# Reshaping a nanobody against a LytTR-type domain

The starting design was a 119-residue nanobody, modelled against an HTH LytTR-type domain-containing protein from Bacteroidota.

Target: MDNFLNIQKPNIENGLISVRLNGRINFIKTSDLILLNSDLNYTEMHLVGGKKIVSSRTLLLFEGALKPDQNFIRANRSQLINVNHIQNLIFSQKSKRILLSNGEIIAVSRRKFPMVENHLKSTRL

Starting nanobody: QVKLQESGGGLVQPGESLTLSCAVSVRIEDFNVVGWYRQAPGKQREMVASIGTLGRTFYLDSVKGRFTVSRDNTKNTVKLQMNSLKPEDTAIYYCNAQKFTDSGAENYWGQGTQVTVSS

Predicted complex (target, then binder):
């Protein structure tokens, strides 16, 4: 009982996020996280190398846990992205999208796009 | 008509280096990302290295520190410098260019060049 209460939510320390999966605690390098997708009650984590991990925890819990990392931005209602995995920004008349290092393309909400753009400008490229 | 032509493959010994080059028949700036994929026998094609118009590069973990992707916009070429080659790097290497529009994604591929690292 106490183990479940003590590790109810994801926790970050030393560049690792701890998550409970199938009754075991797993440690994932935050630098390996490309994208986190909300899927109803679950969060699908997309990692480098094509690896995907599904957690029973909500995206909101992951967003809170990853806040100290400062490299994660909520791009829209269902997706949290690692800005260090942004390959390119895609501009068109109809949409503003992000190309990630794994080839995935995600939509960025109108409100969040300036935050993403400013973060990229503040890093040396 | 977009054409991608790879060159520089061959047979090498472990620890040696090769430089792959890809000639692109149109302006390389017309693509959002360019790079290299590889496919070993019986395996799925995998991204090895990519470089976008922002200058960011991404690498397959097993090649980080050994491979370097670059682009030359004046010559319309993409290069892959492969150092410290290992037998596990043996594969057909494909140049790839991607362009994303409102109507979808456009992918362009070269015919591939064989890299063989003897065991």
């Amino acid at each position: 009982m106490d183990n479940f209460l003590n590790i109810q939510k994801p926790n970050i320390e030393n560049g690792l996020i701890s998550v409970r999966l199938n009754g075991r605690i797993n440690f994932i390098k935050t630098s390996d996280l490309i994208l986190l997708n909300s899927d109803l009650n679950y969060t699908e984590m997309h990692l480098v190398g094509g690896k995907k991990i599904v957690s029973s925890r909500t995206l909101l819990l992951f967003e809170g846990a990853l806040k100290p990392d400062q490299n994660f931005i909520r791009a829209n209602r269902s997706q949290l992205i690692n800005v260090n995995h942004i390959q390119n920004l895609i501009f068109s008349q109809k949409s503003k999208r992000i190309l990630l290092s794994n080839g995935e393309i995600i939509a960025v909400s109108r409100r969040k796009f300036p935050m993403v753009e400013n973060h990229l400008k503040s890093t040396r490229l | 008509q977009v054409k991608l032509q790879e060159s520089g493959g061959g047979l090498v010994q472990p620890g040696e280096s090769l430089t792959l080059s890809c000639a692109v028949s149109v302006r390389i700036e017309d693509f959002n990302v360019v790079g290299w994929y590889r496919q070993a026998p019986g395996k799925q094609r995998e991204m090895v290295a990519s470089i976008g118009t922002l200058g960011r590069t991404f690498y397959l973990d097993s090649v980080k520190g050994r491979f370097t992707v670059s682009r030359d916009n004046t010559k319309n070429t993409v290069k892959l410098q492969m150092n410290s080659l290992k037998p596990e790097d043996t594969a057909i290497y494909y140049c790839n260019a991607q362009k994303f529009t409102d109507s979808g994604a456009e992918n362009y591929w070269g015919q591939g060049t064989q890299v063989t690292v003897s065991s």

The nanobody sat against the target strand running from Q87 to S92. Its CDR2 supplied hydrogen bonds through S50, G52, T53 and R56, while F58 packed beside target H85. V33 in CDR1 and F100 in CDR3 shared the target's L99, and D102 in CDR3 reached target S92. Numbering is sequential along each chain, without an antibody numbering scheme.

Nothing was measured in the lab: structures and outcomes alike came from computer predictions. Each mutant was built on, and compared with, the best design so far, called the template.

## 1. V33F and L54M

This pair was predicted to weaken binding sharply. V33 had nestled against target Q87 and L99, while L54 in CDR2 only grazed the surface. The mutant could not be placed reliably. Phenylalanine may have overfilled the valine's space, though the methionine could also have contributed.

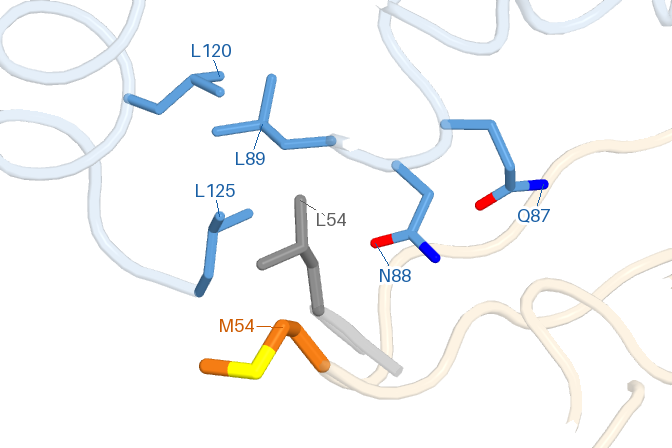
L54M on the template's pose near target Q87, N88 and L120, with the old side chain gray, the new one orange and the target blue. Dashes in these pictures mark polar contacts in a single prediction; a bond that most other predictions lack is treated as absent in the text.

## 2. R56Q and F58N

Predicted binding was much weaker. R56 had hydrogen-bonded to the backbone of target V83 and I86, and F58 had covered N84 through Q87 and S101. No dependable pose emerged, perhaps because the shorter replacements gave up both arginine's reach and a broad aromatic face.

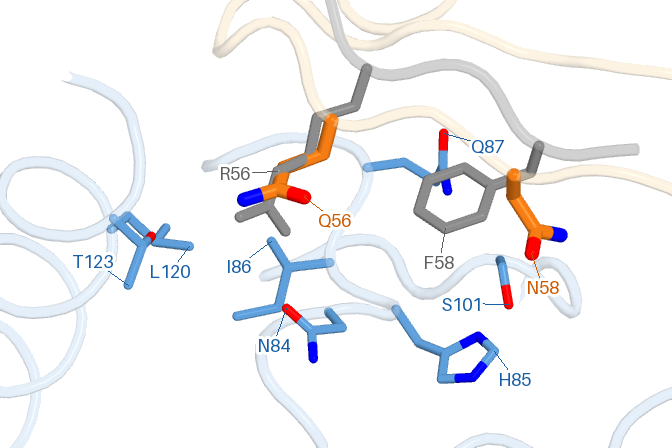
R56Q and F58N beside target N84, H85, I86 and Q87.

## 3. F58E and D102E

The mutant scored far below the template, and its placement was uncertain. D102 had bonded to target S92 and leaned on K94. Glutamate kept that charge on a longer arm, but at 58 it put a charge where a ring had packed, plausibly the costlier change.

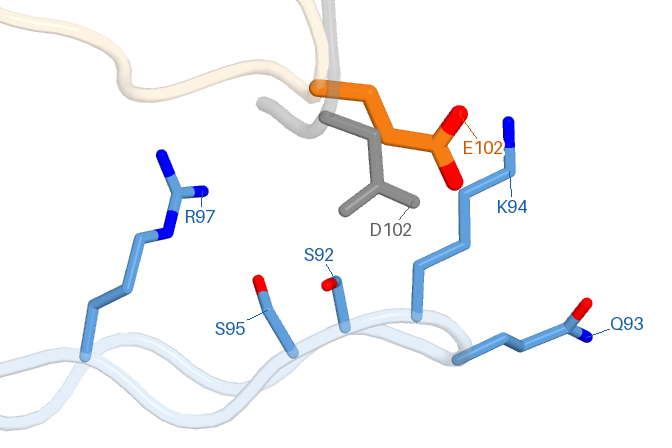
D102E on the template's pose near target S92, Q93 and K94.

## 4. S50A and R56Y

Together these were predicted to be highly damaging. Alanine removed the hydroxyl that had bonded to target Q87, and tyrosine replaced the arginine that held the target's backbone. Without a trustworthy pose, the two effects could not be separated.

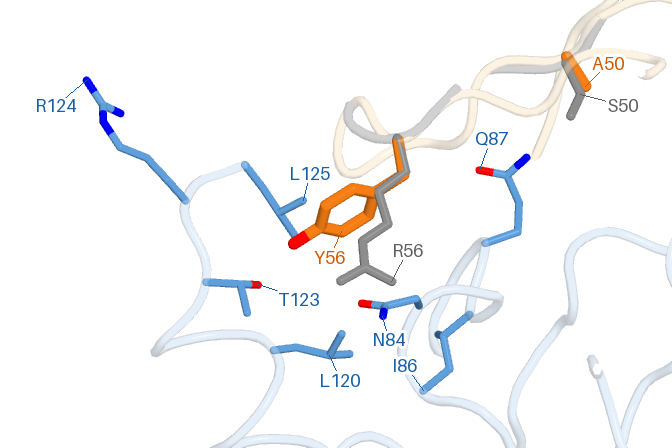
S50A and R56Y on the template's pose near target I86, Q87 and L120.

## 5. T53N

This single mutation left predicted affinity far lower. T53 had hydrogen-bonded to target N88. Asparagine can make such bonds too, yet the complex no longer settled into a convincing arrangement. Its longer side chain may have fitted poorly so close to the strand.

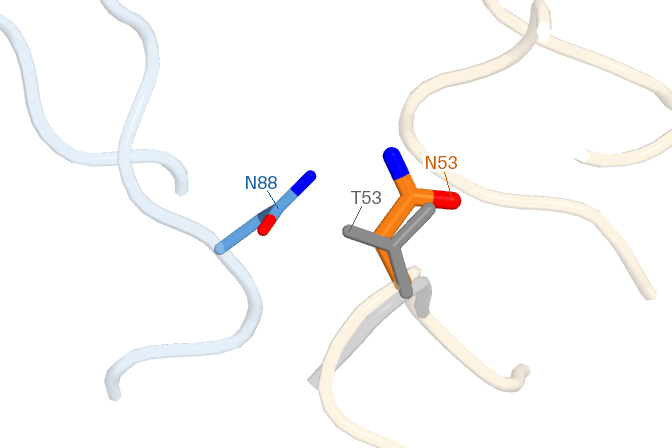
T53N on the template's pose beside target N88.

## 6. N32D and E106Y

The combination was predicted to strengthen binding. In CDR1, D32 kept the backbone hydrogen bond to target N88 and added further bonding to it, consistent with a carboxylate accepting from an amide. Position 106 in CDR3 made no lasting contact before or after. The contacts pointed to D32, but neither mutation was tested alone. Both entered the template.

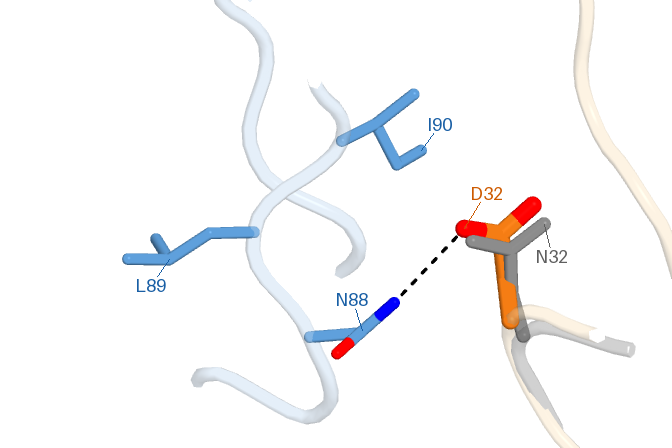
N32D beside target N88, L89 and I90.

## 7. R56S and F58L

Predicted affinity was much lower. In this template, R56 bonded to target T123 as well as the V83 and I86 backbone, and F58 lay across H85 through Q87 and S101. The mutant had no reliable pose. Serine probably fell short of those partners, and leucine, although hydrophobic, lacked the flat ring.

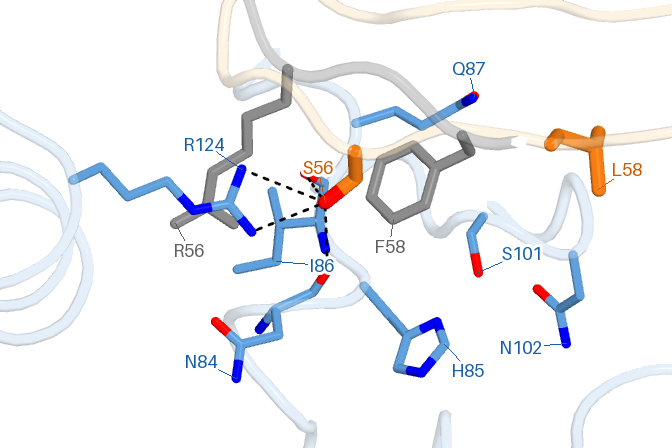
R56S and F58L near target H85, I86, Q87 and S101.

## 8. S50P and D102N

This mutant scored well below the template and could not be positioned with confidence. Proline removed the hydroxyl serving target Q87 and may have distorted the binder's backbone. Asparagine neutralized D102, which had bonded to target S92 and the Q93 backbone while resting against K94.

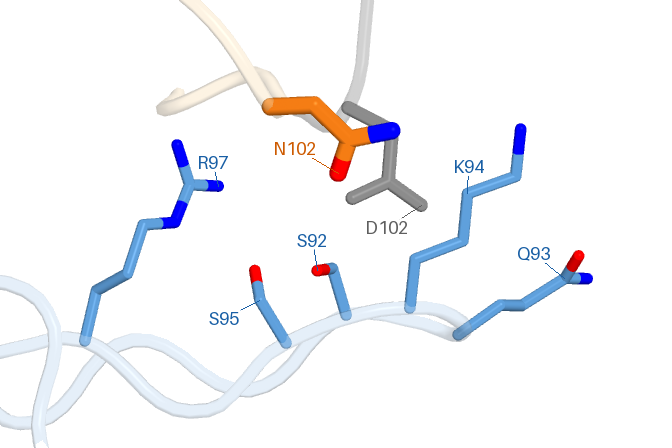
D102N on the template's pose near target S92, Q93 and K94.

## 9. S50G and F58Y

These mutations were predicted to weaken binding severely. Glycine removed the side chain that bonded to target Q87, while tyrosine added a hydroxyl to the ring packed against that same residue. The pose was unresolved, possibly because both changes disturbed one small patch.

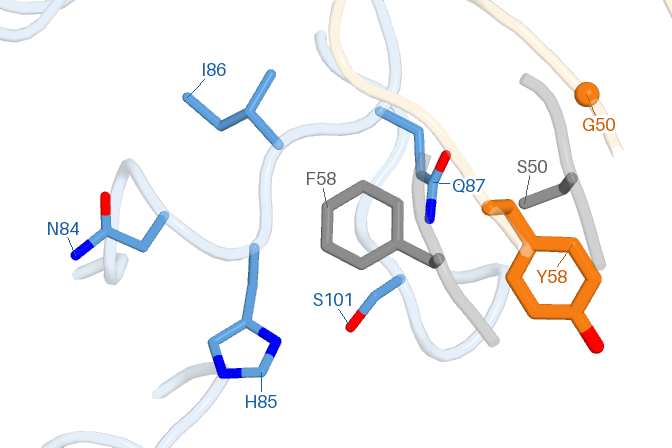
S50G and F58Y near target H85, Q87 and S101.

## 10. I51Q and D102T

Predicted binding was far weaker. Q51 in CDR2 merely brushed target Q87, as isoleucine had. T102 gave up the contacts with target S92 through K94, making a backbone hydrogen bond to R97 instead. Binder L54 gained packing on I86 and Q87, but V33 lost L99 and F58 lost I86. Replacing a largely inward-facing isoleucine may have unsettled CDR2, though neither mutation was isolated.

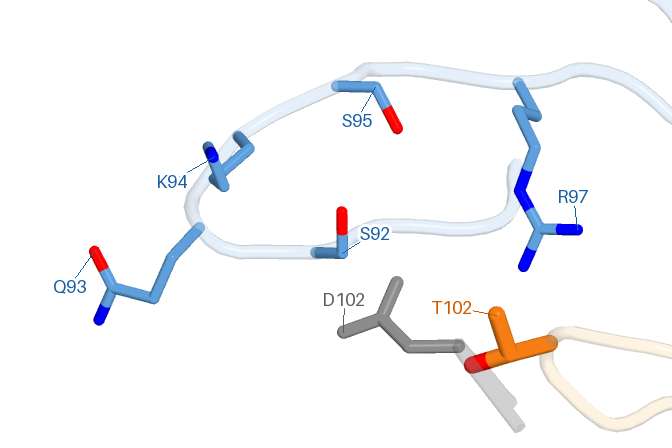
D102T near target S92, K94 and R97.

## 11. T53G

Glycine here was predicted to be advantageous. It surrendered the hydrogen bond to target N88, and binder R56 lost its bond to T123. In exchange, L54 packed against target I86 and Q87, and D32 against I90. Taken with T53N, this suggested that room or backbone freedom at 53 mattered more than a polar side chain. G53 joined the template.

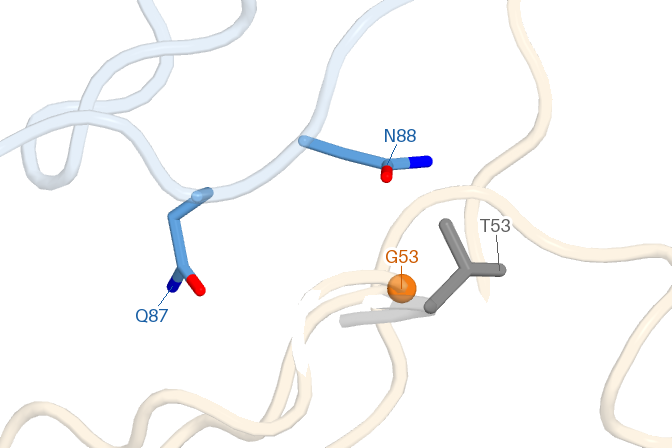
T53G beside target Q87 and N88.

## 12. L54K and F100R

The pair was predicted to be very damaging. L54 had been packing on target I86 through N88 and L120, with a backbone-to-backbone bond to Q87. F100 had covered target I90, L99 and I105. No credible pose remained, and positive charges likely suited these largely nonpolar contacts poorly.

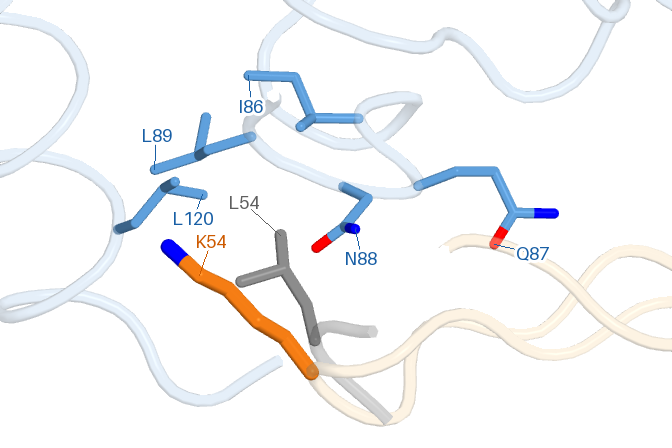
L54K on the template's pose near target I86, Q87 and L120.

## 13. R56Y and K99R

Predicted affinity was higher. The pose shifted: where R56 had bonded to the target's V83 and I86 backbone, Y56 packed against L120, K121, R124 and L125 and bonded through its own backbone to N88. A ring suits leucines and the long stems of lysine and arginine. Binder position 99 in CDR3 stayed out of steady contact.

Elsewhere, V33 reached target N88, framework M47 reached Q87, and L54 traded I86 for F91. D32 lost hydrogen bonding to N88 and packing on I90. R56Y had fared badly alongside S50A in an earlier template, so context apparently mattered, and a contribution from K99R remained possible. Both were carried forward.

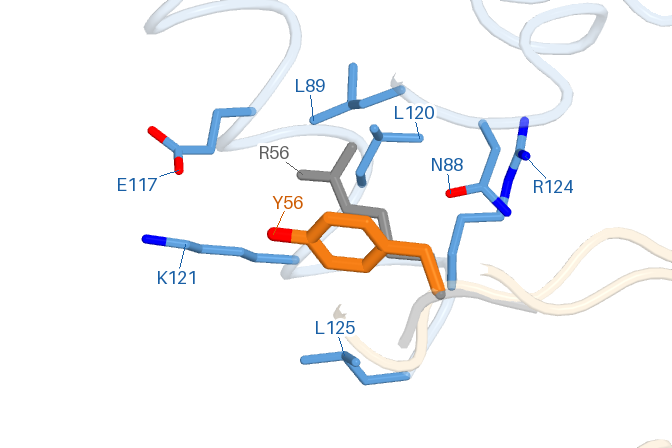
R56Y near target L120, K121, R124 and L125, with the previous binder overlaid on the mutant's pose.

## 14. Y56D

Aspartate was predicted to weaken binding greatly. The nanobody adopted a different pose, with D56 touching target F91 and bonding to its backbone, away from the patch around L120. A short, charged side chain evidently could not replace the ring's packing.

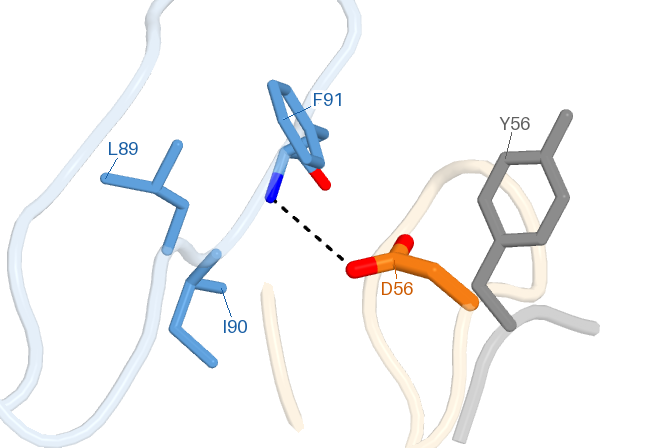
Y56D near target L89, I90 and F91, with the template overlaid on the mutant's pose.

## 15. D102N

This mutation was predicted to be tolerated, scoring about level with the template. D102 now only skimmed target S92, Q93 and R97, and N102 skimmed Q93. Binder D32 and the F100 backbone gained hydrogen bonds to S92 without a clear benefit. The charge seemed dispensable in this pose, and the template stayed unchanged.

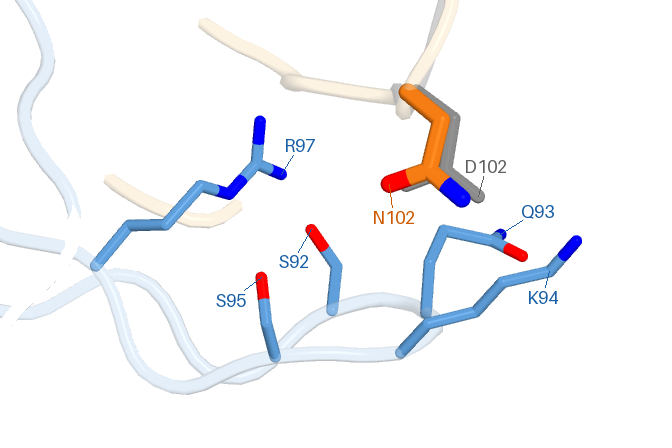
D102N near target S92, Q93 and R97.

## 16. L54I and F58Y

The mutant scored far below the template. I54 still packed on target F91, and Y58 kept H85 through Q87 and S101 but lost R124. Binder Y56 also lost its backbone bond to N88. These modest changes only partly explained so large a drop, and either mutation could have been responsible.

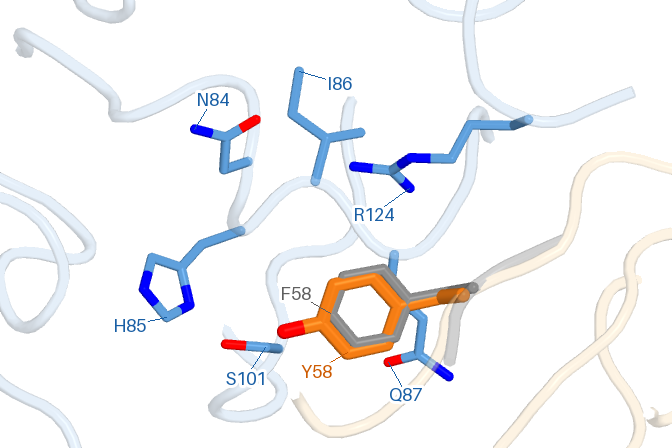
F58Y near target H85, Q87, S101 and R124.

## What this target wants

The best design was mutant 13, carrying N32D, T53G, R56Y, K99R and E106Y. Its interface was confidently modelled, and its predicted binding was far stronger than the starting design's.

Final nanobody: QVKLQESGGGLVQPGESLTLSCAVSVRIEDFDVVGWYRQAPGKQREMVASIGGLGYTFYLDSVKGRFTVSRDNTKNTVKLQMNSLKPEDTAIYYCNAQRFTDSGAYNYWGQGTQVTVSS

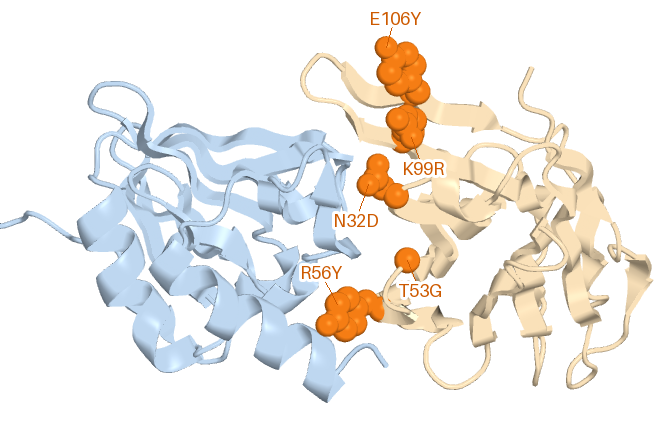
The final complex, with the target pale blue, the binder pale orange and the mutated side chains as orange spheres.

The predictions favored aromatic packing at three binder positions: Y56 against target L120, K121, R124 and L125; F58 across H85 through Q87, S101 and R124; and F100 on I90, L99 and I105. Around them, compact V33 met target N88 and L99, L54 covered F91, and M47 lay against Q87. The small, polar S50 hydrogen-bonded to Q87, and T57 bonded to the R124 backbone. Position 53 did best as glycine, while 102 accepted aspartate or asparagine in the final pose.

The predictions argued against asparagine at 53 and aspartate at 56. Every mutant that replaced S50, L54, F58 or F100 also scored far lower, even with conservative substitutions, although those mutations always came in pairs. The cautious choice is to preserve them and avoid new charges on the hydrophobic contacts.